Scientist: How does a small helical protein grip a surface of short nonpolar side chains, threonines and glycines, bordered by asparagines and a lysine? It has to cover the greasy parts without burying polar groups unpartnered. The target is a histidine kinase from Tetragenococcus halophilus.

The target sequence is MAKRLEILVVCGNGAVTSTVVLNKIKDALQKEGIQAKITQKRVAEGAQALESKKFDLAVSTAGQNFAQDSDVPVLNGVPFLTGVGQESVISQIVELAND

The 64-residue starting minibinder is SRYARELADHARYLLPGVSPVLAEKFARAILTGDYTDVKKIMGEDNFRSFMIFLLDEFAAYRNQ

The two are predicted to dock like this:
Amino acid sequence: MAKRLEILVVCGNGAVTSTVVLNKIKDALQKEGIQAKITQKRVAEGAQALESKKFDLAVSTAGQNFAQDSDVPVLNGVPFLTGVGQESVISQIVELAND
Amino acid sequence: SRYARELADHARYLLPGVSPVLAEKFARAILTGDYTDVKKIMGEDNFRSFMIFLLDEFAAYRNQ
């Protein structure tokens, strides 16, 4: 049975941008046939989210500092906003789903 | 202006490392006011999304 990924999406200030990132990740993973549960948090809540629950990866538009004490891989979410380079980020998510 | 230069610099900071061409084009667009090329590359929806993101992040940056 395919593993259900636990993904943390972290954005700074904009609810609009976090929704865009979340929806693009959902659409991409659906096309790949990957099941995922996505939790959306602001960067101020990111470290607490990582402490309260185990995640397979995080996708962040707000840097990596919130995860500096965690082993969770952090991928850049900005390509989902620009539409440029998002295929590379999707490939990295797919690779992590197969681990 | 100083505001435009700082905003352009912040766009270079925020854009993904895999597209240095986009980073330079976006910075130039901010300085010139001509967004034609970046809109063609990104499409209108992505341009709007990134512009909102940039302005929100720049406002937060300036308040530090």
């Amino acid at each position: 049975m395919a593993k259900r990924l636990e993904i943390l999406v972290v954005c700074g200030n904009g609810a609009v941008t976090s929704t865009v990132v979340l929806n693009k990740i959902k659409d991409a993973l659906q096309k790949e046939g990957i099941q995922a549960k996505i939790t959306q948090k602001r960067v101020a809540e990111g470290a607490q989210a990582l402490e309260s629950k185990k995640f397979d990866l995080a996708v962040s538009t707000a840097g990596q500092n919130f995860a500096q004490d965690s082993d969770v891989p952090v991928l850049n979410g900005v390509p989902f906003l620009t539409g440029v380079g998002q295929e590379s980020v999707i490939s990295q998510i797919v690779e992590l789903a197969n681990d | 202006s100083r505001y435009a230069r700082e905003l352009a610099d912040h766009a270079r900071y925020l854009l993904p490392g895999v597209s240095p061409v986009l980073a330079e084009k976006f910075a130039r667009a901010i300085l010139t006011g001509d967004y034609t090329d970046v809109k063609k590359i990104m499409g209108e929806d992505n341009f709007r999304s990134f512009m909102i993101f940039l302005l929100d992040e720049f406002a937060a940056y300036r308040n530090q």

Colleague: All the structures and outcomes here are predictions, with no measured affinities behind them. At the start, binder L22, M42, N46 and F50 gather around target T82. N46 also hydrogen-bonds to target K24, while binder F53 lies against target T17, T61, V78 and L81. Each candidate is compared with the baseline, the best design so far.

Scientist: What does L15K/P16M/N46D do to the binder?

Colleague: It underperforms badly in silico, with no reliable binding pose. L15 only grazed the target and P16 had no stable contact. Aspartate might pair with target K24, but it would also put charge against target T82. That could be the cost, though three simultaneous substitutions leave the cause open.

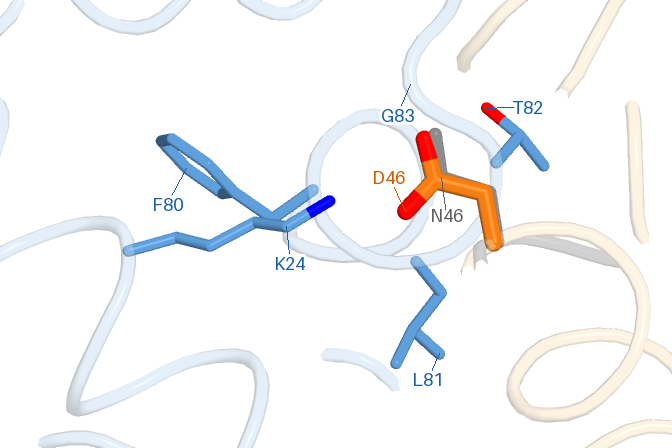
N46D overlaid on the earlier pose near target K24 and T82, with the old side chain gray, the new one orange and target residues blue. Each close-up shows one of several predicted models, with close polar atoms joined by dashes; a bond that most other predictions lack is treated as absent in the text.

Scientist: And S19A/L22A/A60L?

Colleague: This underperforms too, and its placement is uncertain. Binder L22 rested on target T82 and V84, which alanine is probably too short to cover. S19 and A60 made only glancing contacts.

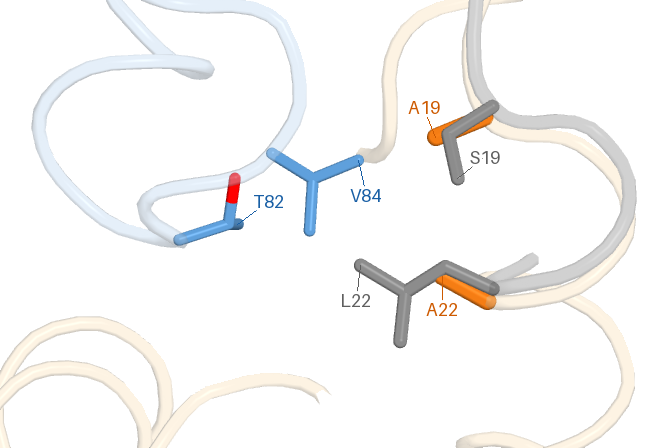
L22A and S19A beside target T82 and V84.

Scientist: What about M42Q/N46Q/F53N?

Colleague: It falls far below the baseline, without a dependable pose. Amides replace both the methionine on target T82 and the ring spanning four target residues, plausibly giving up much nonpolar burial. The hydrogen-bonding side chain at binder position 46 lengthens as well.

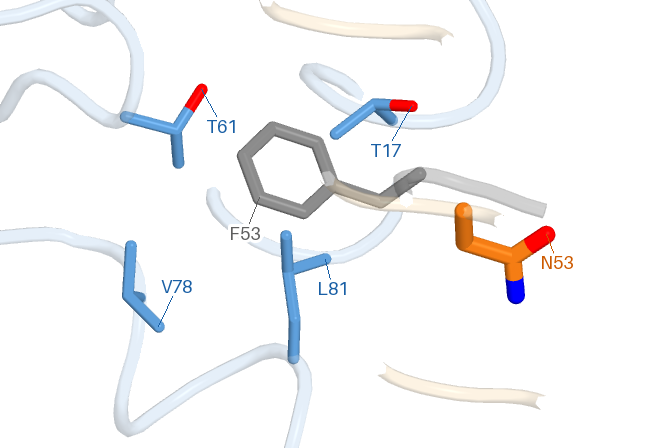
F53N among target T17, T61, V78 and L81.

Scientist: How does L14Q/D56Q fare?

Colleague: It outperforms the start in silico and becomes the baseline. Q14 loses leucine's faint touch on target V78, while Q56 brushes target V16 and T17 as well as N13 and G14. Elsewhere, binder P16 settles on target A62 and G63, and binder G17 makes a backbone hydrogen bond to target N76. Some packing on target V78 and V84 is lost, so the gain may reflect a resettled interface.

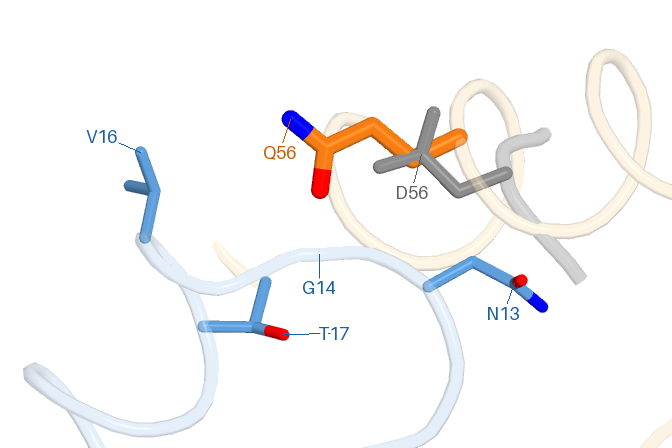
D56Q beside target N13, G14, V16 and T17.

Scientist: From there, G17D/Q56D/E57H?

Colleague: That underperforms. Binder position 17 loses its bond to target N76. E57 was hydrogen-bonded to target N13, including its backbone, whereas histidine only skims target G12 and T61. D56 grazes just target G14, and binder A60 comes off target N13. The lost polar contacts could together explain the decline.

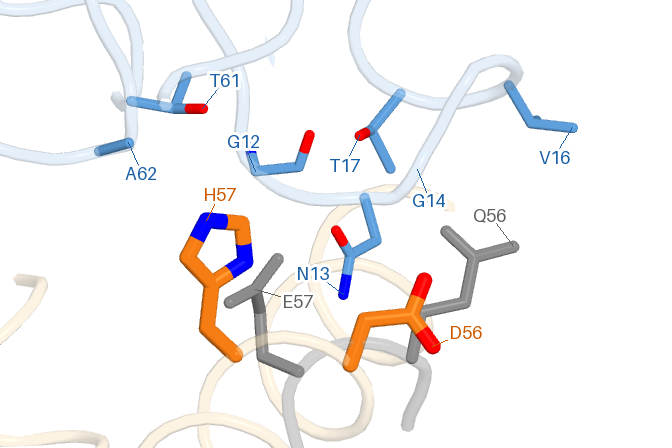
E57H and Q56D near target G12, N13, G14 and T61.

Scientist: Suppose we take F50L/E57D.

Colleague: The candidate underperforms by a wide margin, and no trustworthy pose emerges. Both substitutions keep their chemical class but shrink. Leucine may cover target T82 less well than the ring, and aspartate may fall short of target N13.

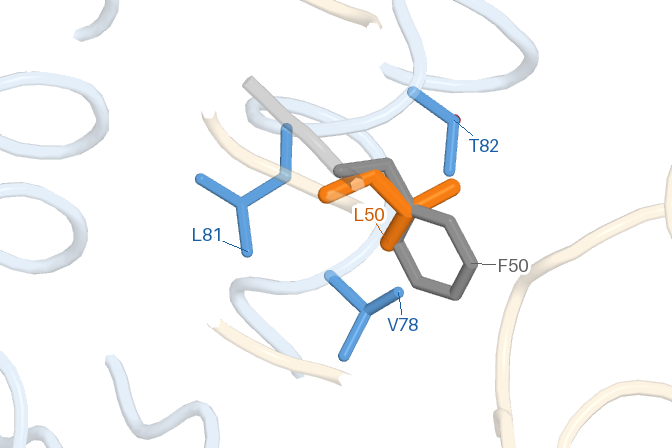
F50L near target V78, L81 and T82.

Scientist: What happens with L22S/S49M?

Colleague: Another steep drop in silico, with the complex left uncertain. Serine removes the leucine lying on target T82. Methionine adds bulk where S49 lightly met target T17, V20 and L81. Either change could be responsible.

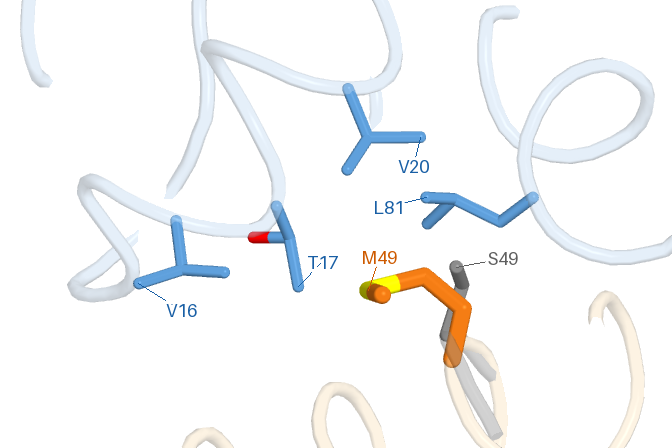
S49M beside target T17, V20 and L81.

Scientist: And M42L/N46Q?

Colleague: It underperforms heavily and has no convincing pose. Both original residues pressed against target T82. Leucine branches where methionine is slender, and glutamine's extra carbon could misplace the amide that met target K24. Shape seems to matter here even when the chemistry is similar.

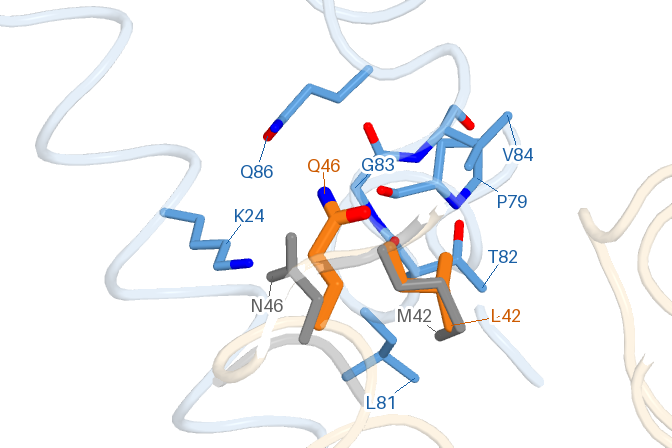
N46Q and M42L overlaid on the earlier pose near target K24 and T82.

Scientist: Where does S49I/Q56D land?

Colleague: It outperforms the baseline and is carried forward. Isoleucine turns serine's light touch into packing on target V20, a natural pairing of branched hydrocarbons. The restored D56 sits against target G14, and binder I52 gains contact with target T17. Better nonpolar coverage is a reasonable explanation, though neither substitution appears alone.

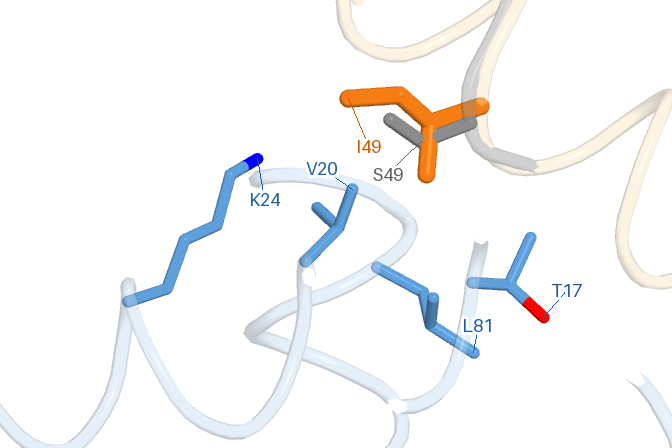
S49I near target T17, V20, K24 and L81.

Scientist: What comes of P16R/F50W?

Colleague: It trails the baseline by a long way, with no settled pose. Binder P16 lay on target A62 and G63, and arginine is a long, charged replacement. Tryptophan may be too broad for F50's place against target T82.

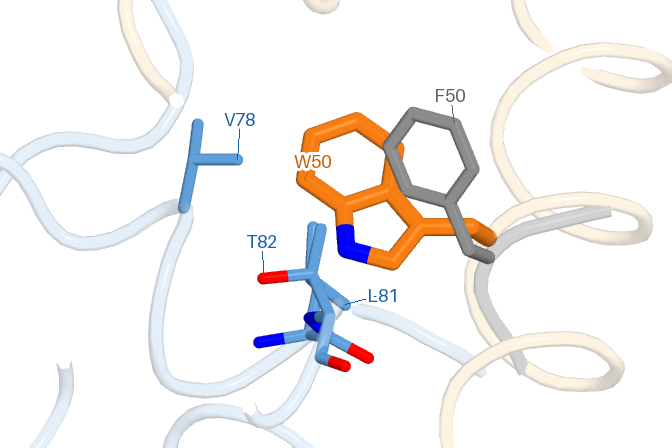
F50W overlaid on the earlier pose near target V78, L81 and T82.

Scientist: How about F53K/A60E?

Colleague: In silico it underperforms severely, and the binder cannot be placed reliably. Lysine brings charge to the patch of target T17, T61 and L81 that the ring covered, where shedding water would probably be costly. Glutamate also replaces the small alanine against target N13.

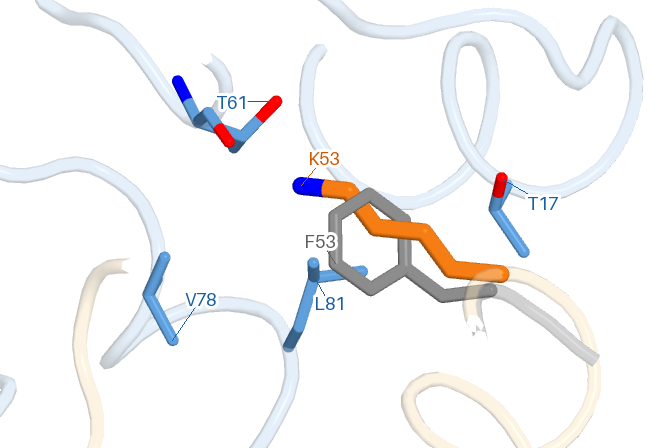
F53K overlaid on the earlier pose among target T17, T61, V78 and L81.

Scientist: And L22D/F50A/F53E?

Colleague: This also ranks far lower and lacks a credible pose. Two hydrophobic contacts with target T82 give way to an acid and a methyl group, and another acid replaces F53. Presumably too little nonpolar surface remains.

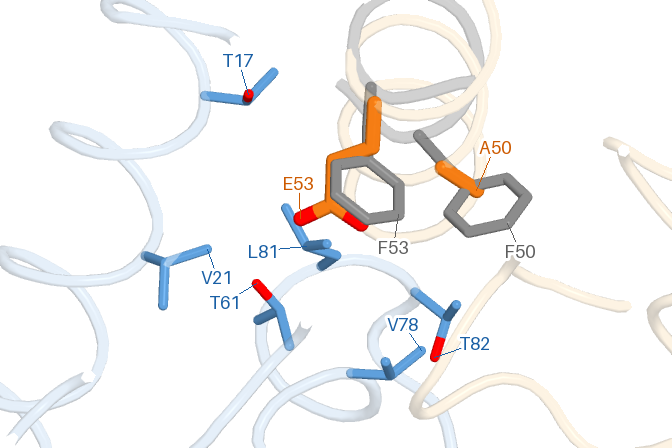
F53E and F50A overlaid on the earlier pose near target T17, V78, L81 and T82.

Scientist: What is the result of R2E/V18I/I52T?

Colleague: It underperforms. Binder position 2 has no stable contact either way, and I18 grazes target V78 just as valine did. The clearest loss is at position 52, where the smaller, more polar threonine lets go of target T17. New packing of binder I49 on target L81 apparently doesn't compensate.

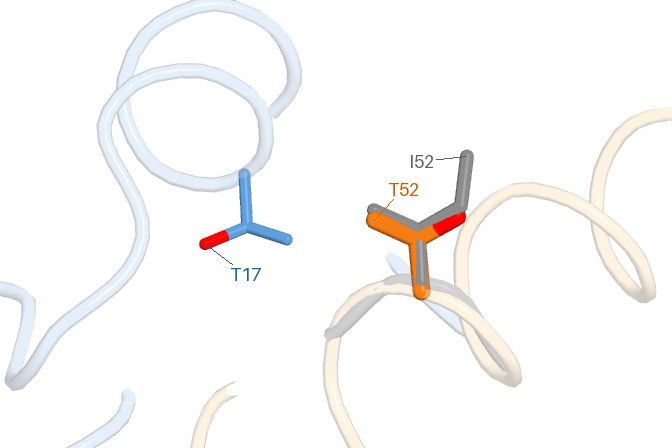
I52T beside target T17.

Scientist: How do the predictions treat H10F/P16I/G17E?

Colleague: It outperforms the baseline and takes its place. The new side chains' own contacts don't explain why: F10 and I16 make no lasting ones, and E17 merely brushes target N76. Proline's packing and glycine's hydrogen bond disappear, as does binder D56's packing on target G14. However, binder V18 now nestles against target V78, P79 and V84. Replacing proline and glycine may reshape the end of the first helix and present that valine better.

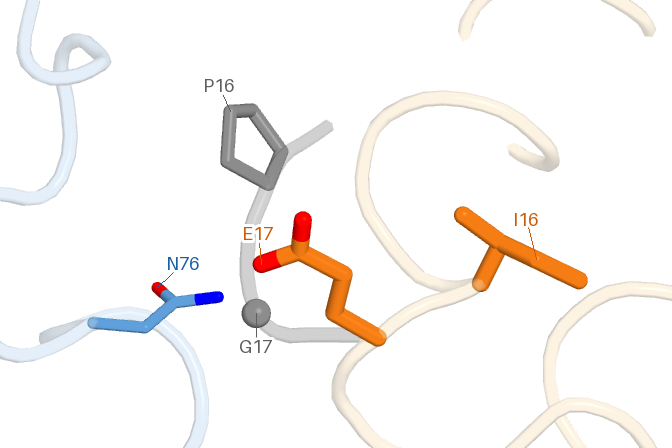
P16I and G17E near target N76, with the old binder overlaid on the new pose.

Scientist: On that baseline, I52N/F53Q/A60Y?

Colleague: It underperforms markedly, and the binder adopts another pose. N52 loses target T17, and Y60 loses alanine's slight contact with target N13. Q53 lies on target V16 and T19, away from the ring's old site. This suggests that the hydrophobic pair helps position the helix.

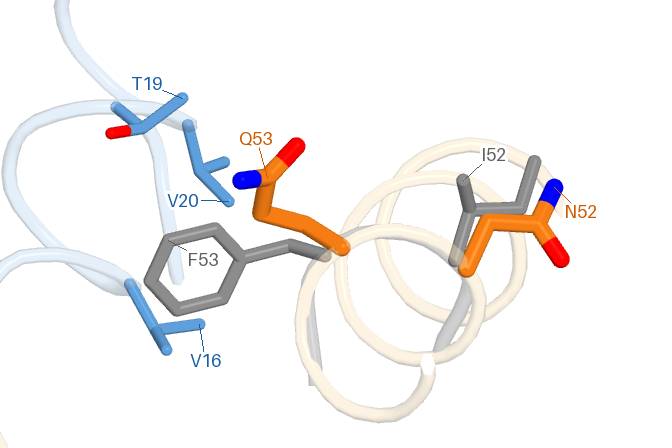
F53Q and I52N near target V16, T19 and V20, with the old binder overlaid on the new pose.

Scientist: What about E17G/V21E/F53H?

Colleague: The baseline outperforms it. Binder position 17 still grazes target N76, and position 21 has no stable contact before or after. Histidine keeps target T17, T61 and L81 but loses V78. A smaller, more polar ring seems only a partial substitute for phenylalanine.

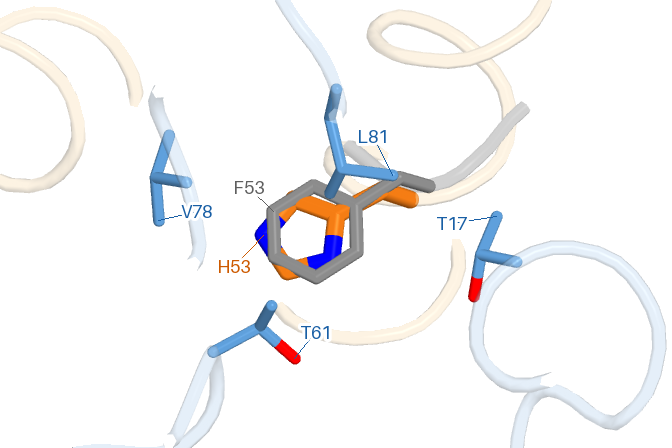
F53H among target T17, T61, V78 and L81.

Scientist: And N46H/E57T?

Colleague: It roughly ties in silico, so the baseline stays. H46 keeps the hydrogen bond to target K24 and the contact with T82, adding target L81 and G83. Binder I49 also reaches target L81. T57 loses glutamate's bonds to target N13. Gains and losses may cancel, or both may be small.

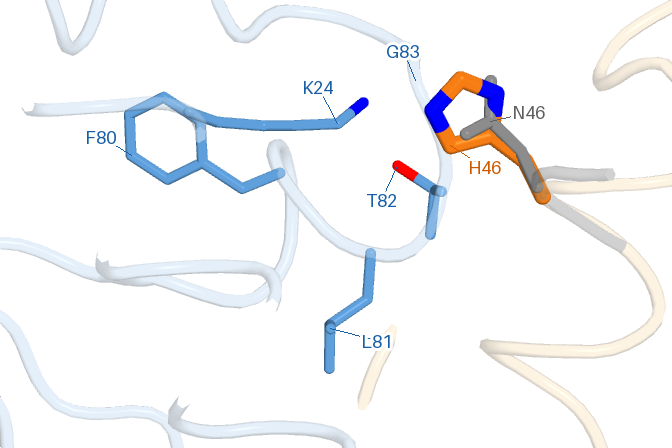
N46H near target K24, L81, T82 and G83.

Scientist: Which design comes out best overall?

Colleague: The one carrying H10F/L14Q/P16I/G17E/S49I, with position 56 back at aspartate. It far outperforms the start in silico, and its interface is predicted with confidence.

Its sequence is SRYARELADFARYQLIEVSPVLAEKFARAILTGDYTDVKKIMGEDNFRIFMIFLLDEFAAYRNQ

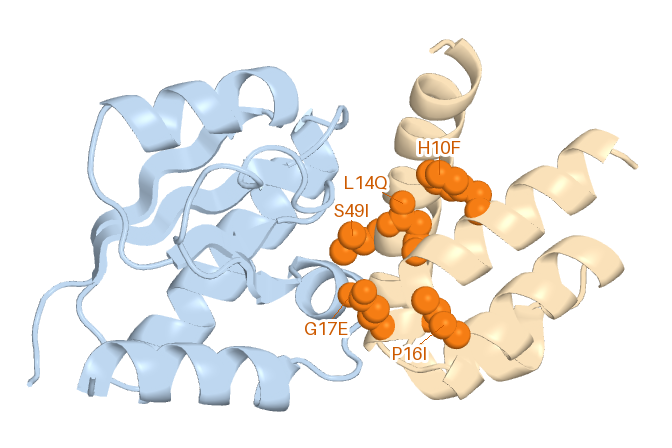
The final complex, with the target pale blue, the binder pale orange and side chains that differ from the start as orange spheres.

Scientist: So what does this target want from a binder?

Colleague: The predictions favor a closely fitted hydrophobic face. Binder F53 spans target T17, T61, V78 and L81, while binder L22, M42 and F50 surround target T82. Branched nonpolar residues extend that face: binder V18 on target V78, P79 and V84, binder I49 on target V20, and binder I52 on target T17.

At the edges, they favor a hydrogen-bond partner for target K24 at binder position 46, asparagine or possibly histidine. Binder E57 pairs with target N13, although one candidate gives that up without a net loss.

They disfavor charged or polar residues at binder positions 22, 52 and 53, resizing F50, and glutamine or aspartate at 46. Since every candidate combines substitutions, these preferences are inferred from patterns, with the most consistent support for keeping phenylalanine at 53.